Biochemist: The target is an HTH hxlR-type domain-containing protein from Xanthomonadales: MKRVSYADMPCPVAQALERVGEWWSLLILRECFQGTRRFADFERRLGIAKNILSSRLKRLVEVGILERRPAKDDPRQIEYRLTECGKDLAPVLIALAQWGDRWIYGGKSPVRFVNRHSGVPLAAVGLFDAAGEPLALRDLAMRACDEPPA

The starting design is a 94-residue minibinder: GDEEFFEDLAALIDEFVRENFEGREGWPLPDDDEDDDETDRNQRALNRLFDRVERRLDRFLADGGTEEAYEDLAERARDYIWLEPLEHGNAREQ

A model of the two together, with the target as the first chain:
């Protein structure tokens, strides 16, 4: 059941889910971040049915997260590549992976994220104000913006 | 049995990963232009690994394995390739 105020003020989480909320969509994006670019490679590595993969890739292109690009070695082949909008989903995937590591793998996930130059592990995702000070969850509030979007 | 087959398949995967993927840092892609050739090499190597794995799975069927067991082994192999051999290879070398 939707509230009337919700329909008048779009929920950013709901809008994100309209784009990436389907089961395979985030796993397809995970593959993109690892360099998977071609339909047959997505299909093979995920074990996803072709009709589902086609539908998900089409949607991700339509919403601007992926773009189609001809391959350099064969211009008849289509590669799916992350846009800048799509690349901005990396922190979301990392936060999801960190949550899964902690609560499902008990801190023993088969993968870890590090600074590629120093080898220093990525810190846990946290809440910080604009001054960089950490916030506890109870210190966070959501407030309506005083100025409407342009 | 099916478990002995998977153990042999996992050993093949581990050896291939050690020989072909050592030192990879893959997520997120560092730079499209500089990493296109390296990414292409990694993707070709990954496709060669899948070719080898799939040939072994085809032999499993030819030797009397069931289609249900084939699909289960294929799923386990995909998970193993993505998650376990890269972690095990990196951890052993560190």
């Amino acid at each position: 059941m939707k509230r009337v105020s919700y329909a008048d003020m779009p929920c950013p989480v709901a809008q994100a889910l309209e784009r990436v909320g389907e089961w395979w969509s985030l796993l397809i994006l995970r593959e993109c971040f690892q360099g998977t670019r071609r339909f047959a490679d997505f299909e093979r590595r995920l074990g996803i049915a072709k009709n589902i993969l086609s539908s998900r890739l089409k949607r991700l292109v339509e919403v601007g997260i992926l773009e189609r690009r001809p391959a350099k070695d064969d211009p008849r082949q289509i590669e799916y590549r992350l846009t800048e909008c799509g690349k901005d989903l990396a922190p979301v995937l990392i936060a999801l992976a960190q949550w899964g590591d902690r609560w499902i793998y008990g801190g023993k996930s088969p993968v870890r994220f590090v600074n590629r130059h120093s080898g220093v592990p990525l810190a846990a995702v946290g809440l910080f104000d604009a001054a960089g000070e950490p916030l506890a969850l109870r210190d966070l509030a959501m407030r309506a913006c005083d100025e409407p979007p342009a | 049995g099916d478990e002995e087959f998977f153990e042999d398949l996992a050993a093949l995967i581990d050896e291939f990963v050690r020989e072909n993927f050592e030192g990879r840092e893959g997520w997120p892609l560092p730079d499209d232009d500089e990493d296109d050739d390296e990414t292409d090499r990694n993707q070709r190597a990954l496709n060669r690994l899948f070719d080898r794995v799939e040939r072994r799975l085809d032999r499993f069927l030819a030797d009397g394995g069931t289609e249900e067991a084939y699909e289960d082994l294929a799923e386990r192999a995909r998970d193993y390739i993505w998650l376990e051999p890269l972690e095990h290879g990196n951890a052993r070398e560190q």

Where do they meet?

Structural biologist: Mainly along target residues R30 to G47, an arginine-rich stretch of helix and loop, and at the target loop from P110 to R116. The binder uses a long loop and its second and third helices. All structures and binding outcomes here are computed, not measured.

Biochemist: Each step edits the working design, the best so far. What does L46F do?

Structural biologist: Binder L46, in helix 2, rests against target R45. Phenylalanine makes predicted binding far weaker. No reliable pose emerges, but the ring may be too bulky here.

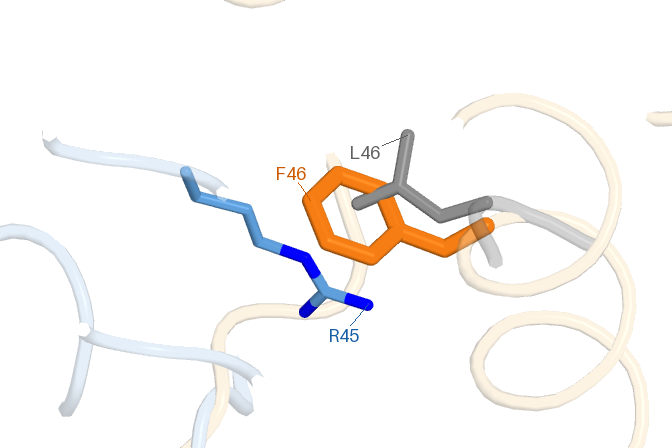
L46F overlaid on the earlier pose near target R45, with the old side chain gray, the new one orange and target residues blue. In every panel, a dashed line is a polar contact in that particular model; the text follows the consensus of the predictions, so the two can differ.

Biochemist: What about W27Y?

Structural biologist: W27, in the binder's loop, nestles against target F33, Q34, L93 and F113. Predicted affinity falls sharply. Tyrosine's smaller ring probably covers this largely hydrophobic patch less well.

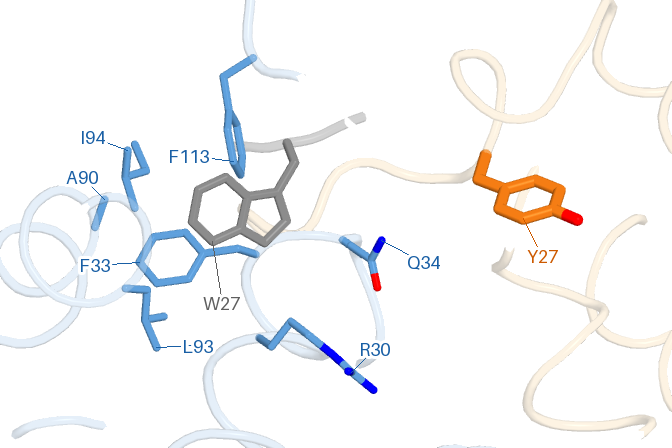
W27Y overlaid on the earlier pose, near target F33, Q34, L93 and F113.

Biochemist: And W82L?

Structural biologist: Binder W82, in helix 3, touches target R30 and Q34 and hydrogen-bonds to the latter. The predicted effect is strongly negative. Leucine has neither the broad ring nor its hydrogen-bond donor, and either could matter.

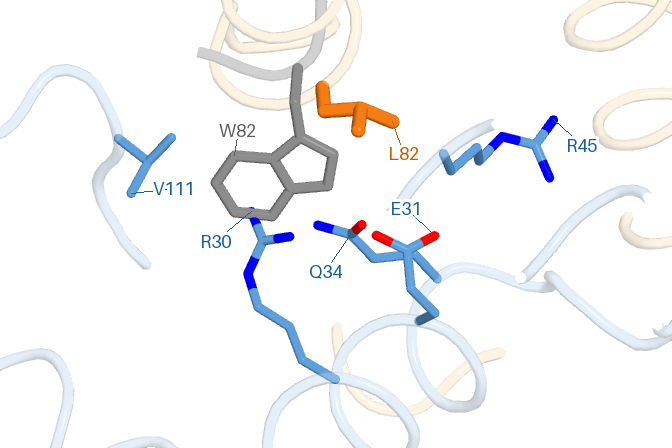
W82L with target R30, E31, Q34, R45 and V111.

Biochemist: How do L46V and F50L fare together?

Structural biologist: Both original helix 2 residues lean on target R45, and F50 also meets target R44. Predicted binding is greatly reduced. Smaller side chains may leave the arginines poorly covered, though neither edit can be singled out.

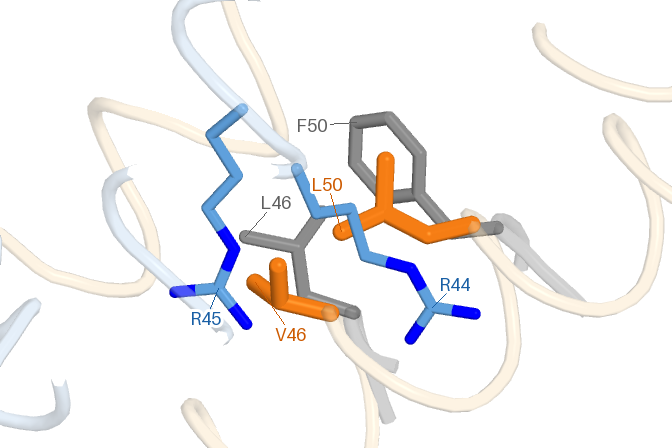
L46V and F50L overlaid on the earlier pose, beside target R44 and R45.

Biochemist: What about L29R with R78L?

Structural biologist: The binder's loop residue L29 contacts target F33, while its R78, in helix 3, lies against target R45 and G47. Predicted affinity drops steeply. Charge beside a phenylalanine could be responsible, as could the shorter reach of leucine.

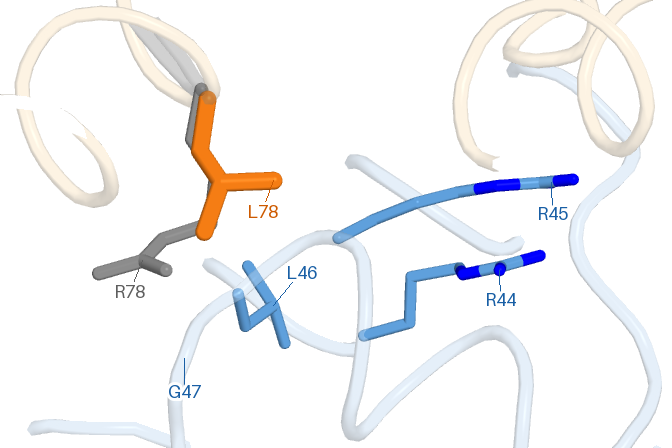
R78L overlaid on the earlier pose, near target R45 and G47.

Biochemist: And D51Q?

Structural biologist: Binder D51, in helix 2, forms a salt bridge with target R44. Predicted binding is much weaker. Glutamine can hydrogen-bond but is neutral, which suggests that the charge matters.

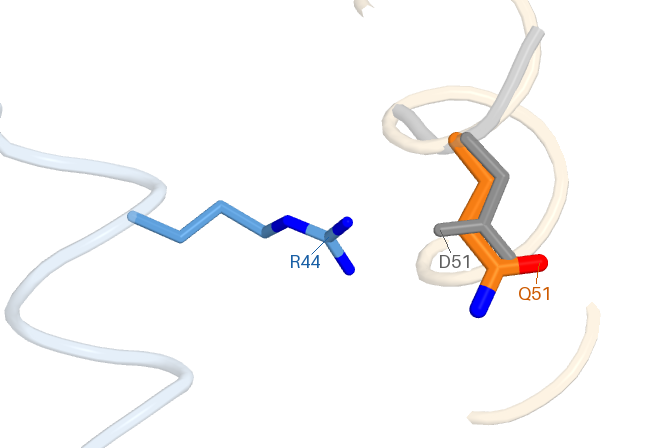
D51Q overlaid on the earlier pose, beside target R44.

Biochemist: What does F50H do?

Structural biologist: Binder F50 lies against target R44 and R45. Predicted binding is improved, and this becomes the working design. Histidine keeps both contacts, and the backbone of binder W27 gains a hydrogen bond to target R116. A polar ring may suit these charged neighbours while preserving a flat packing surface.

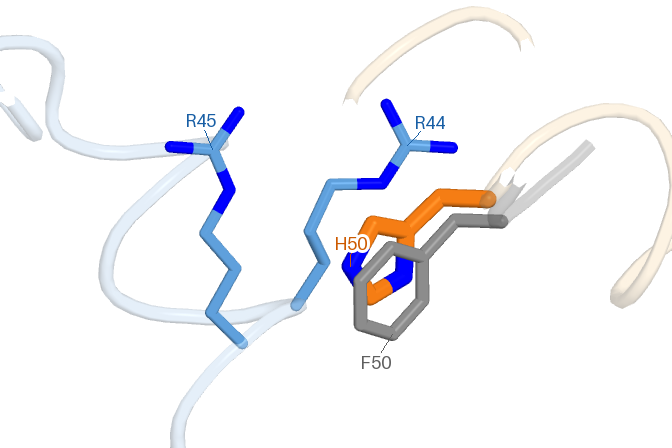
F50H with target R44 and R45.

Biochemist: The next step combines W27S and H50F. What happens?

Structural biologist: Binder W27 now touches target F33, A90, L93, I94 and F113, while binder H50 meets target R44 and R45. Predicted affinity falls a long way. Restoring phenylalanine undoes the previous gain, and serine probably leaves the hydrophobic patch bare.

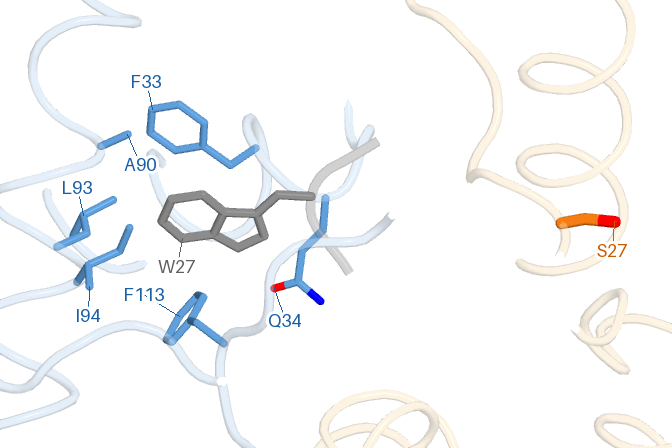
W27S overlaid on the earlier pose, near target F33, L93 and F113.

Biochemist: And R78K?

Structural biologist: Binder R78 still sits against target R45 and G47. The predicted effect is heavily negative. Lysine retains the charge, so arginine's reach or flat guanidinium group may be what counts.

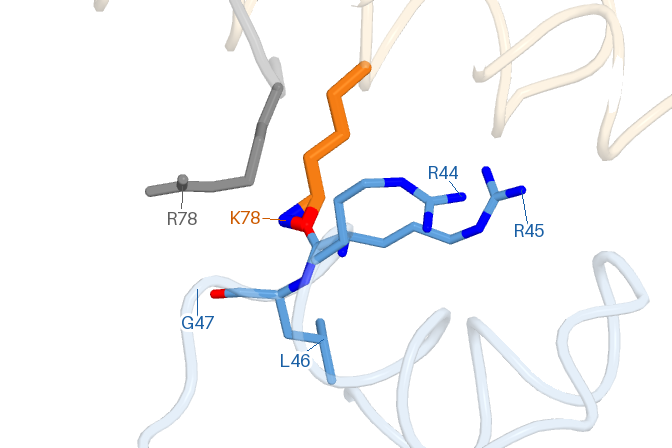
R78K with target R44, R45, L46 and G47.

Biochemist: How about W27R?

Structural biologist: Binder W27 covers the patch around target F33 and L93. Predicted binding becomes far weaker. The binder has no dependable placement, plausibly because a flexible, charged side chain replaces a ring among nonpolar neighbours.

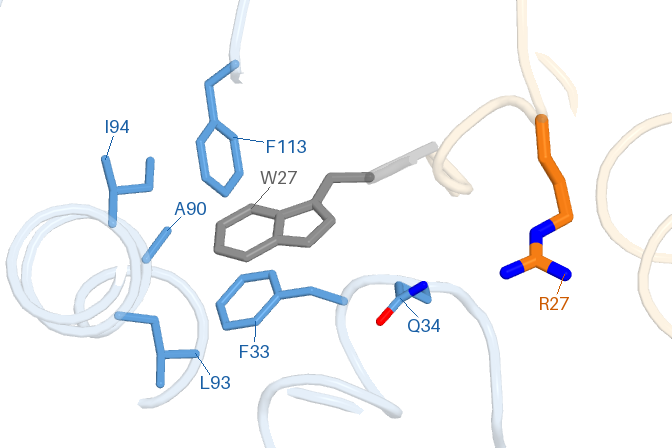
W27R overlaid on the earlier pose, near target F33, L93 and F113.

Biochemist: What comes of P30V with H50Y?

Structural biologist: P30, in the binder's loop, has no consistent target contact, and binder H50 touches target R44 and R45. Predicted affinity rises, and both edits are carried forward. Y50 keeps those arginine contacts, while V30 meets target F33 and G35 and makes a backbone-to-backbone hydrogen bond with F33. Valine has the backbone NH that proline lacks, which may help, although the edits aren't tested separately.

The pose also shifts. Binder W27 leaves target F33, A90 and L93 to touch Q34 and hydrogen-bond to its backbone, and binder P28 reaches target R116.

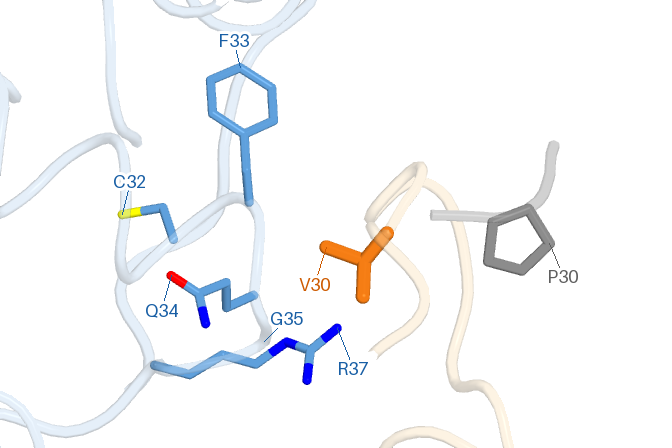
P30V with the old binder overlaid on the new pose, near target F33, Q34 and G35.

Biochemist: What about W27Y with Y50Q?

Structural biologist: Binder W27 now engages target Q34, and binder Y50 covers target R44 and R45. Predicted binding is reduced. Y27 still touches Q34 but lacks the hydrogen bond. Q50 touches R44 and hydrogen-bonds to R45, while binder N47 loses its hydrogen bond to R44. Either the lost bonds or the missing ring at position 50 could explain the decline.

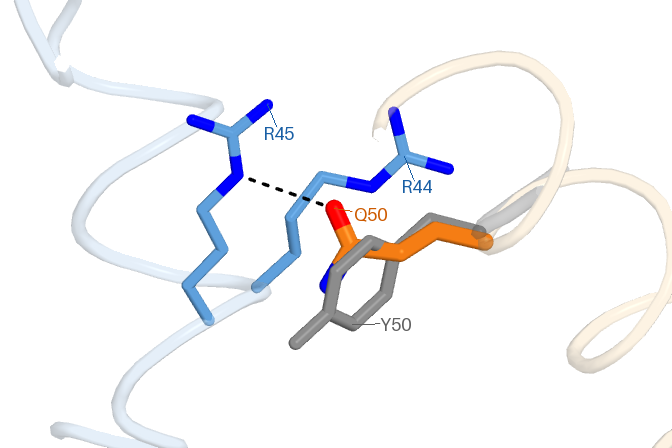
Y50Q with target R44 and R45.

Biochemist: And T39I?

Structural biologist: Binder T39, in helix 2, only grazes target G35 and R37. Predicted binding is essentially unchanged, so threonine stays. I39 rests on R37, and binder D36 gains salt bridges to target R37 and R81, but the binder's loop loses contacts with target G35, L82 and K87. Gains and losses may cancel.

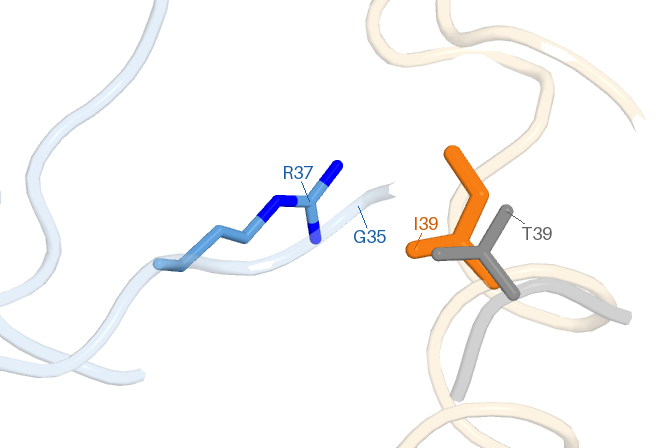
T39I with target G35 and R37.

Biochemist: How do V30S and Q43E fare?

Structural biologist: Binder V30 sits against target F33 and G35. Binder Q43, in helix 2, touches G35 and hydrogen-bonds to target R45 and the backbone of target Q34. Predicted affinity falls sharply. Serine offers less nonpolar surface, and glutamate cannot donate a hydrogen bond to a backbone carbonyl. Either might be costly.

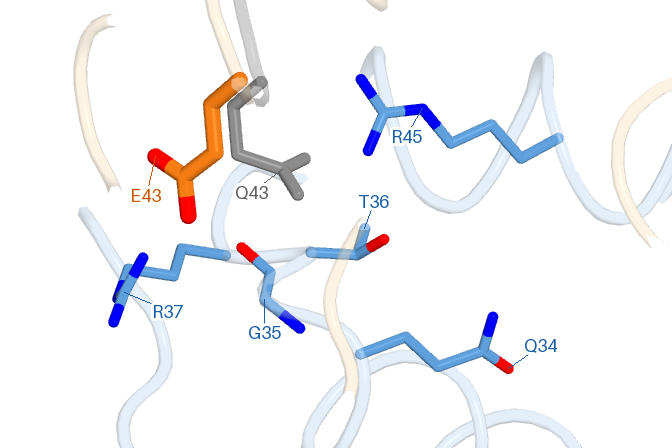
Q43E overlaid on the earlier pose, near target Q34, G35 and R45.

Biochemist: What about D32F with E34Q?

Structural biologist: Both are in the binder's loop. D32 forms salt bridges with target R37 and R81 and hydrogen-bonds to the backbone of target L82, while E34 just brushes R81. Predicted binding is much weaker. In a shifted pose, F32 meets target F33 and A90, and binder Q34 hydrogen-bonds to target C32, R37, R81 and L82. However, binder W27 and P28 lose target Q34 and R116, respectively. The new contacts apparently cannot repay these losses and the missing salt bridges.

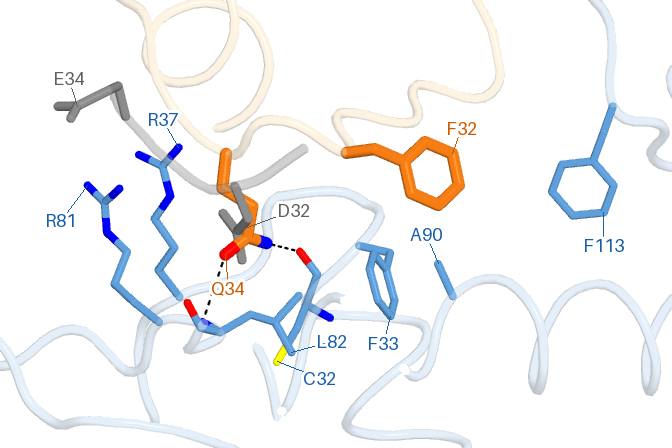
D32F and E34Q with the old binder overlaid on the new pose, near target F33, R37, R81 and L82.

Biochemist: And E87Q with N90T?

Structural biologist: Neither binder E87, in helix 3, nor N90, in the following loop, keeps regular contact with the target. The predicted effect is positive, and both edits join the working design. The new residues make no lasting contact either, so contacts don't explain the gain.

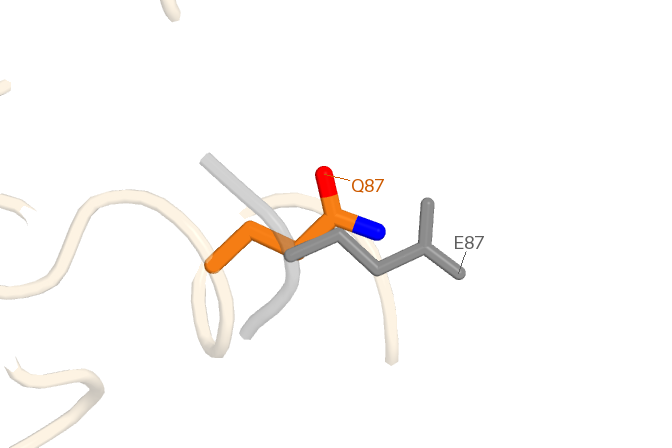
E87Q, with no target residue close enough to be drawn.

Biochemist: Which design is best overall?

Structural biologist: The one carrying P30V, F50Y, E87Q and N90T relative to the start. Its predicted binding is far stronger, and its interface is modelled with confidence.

Its sequence is: GDEEFFEDLAALIDEFVRENFEGREGWPLVDDDEDDDETDRNQRALNRLYDRVERRLDRFLADGGTEEAYEDLAERARDYIWLEPLQHGTAREQ

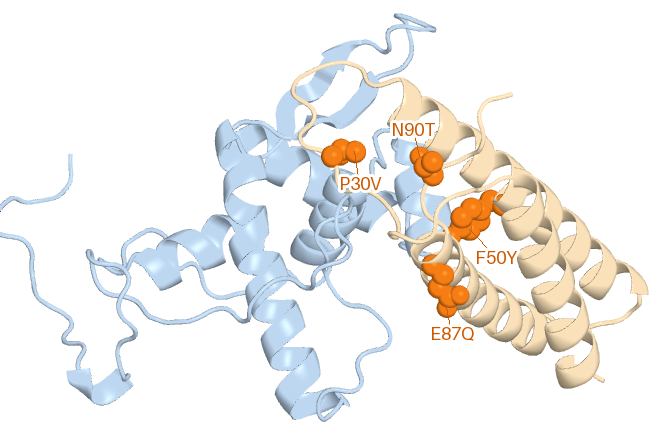
The final complex, with the target pale blue, the binder pale orange and side chains that differ from the start as orange spheres.

Biochemist: So what does this target want from a binder?

Structural biologist: The predictions favor surrounding target R44 and R45 with packing surfaces and polar partners. On the binder, that means leucine at 46, a polar ring such as histidine or tyrosine at 50, arginine at 78, and hydrogen-bonding amides at 43 and 47. Binder D51 and E54 supply negative charge, though only D51 is tested.

Around target F33 and Q34, they favor tryptophans at binder positions 27 and 82, and apparently a nonpolar residue with a free backbone NH at 30. The binder's acidic D32, D33 and D35 pair with target R37, K87 and R81, respectively.

The single edits argue against replacing either tryptophan, putting a bulky ring at 46, neutralizing 51 or using lysine at 78. Removing the loop's acids also looks unfavorable, though that evidence comes from paired edits. Even a conservative replacement can cost much of the predicted affinity here.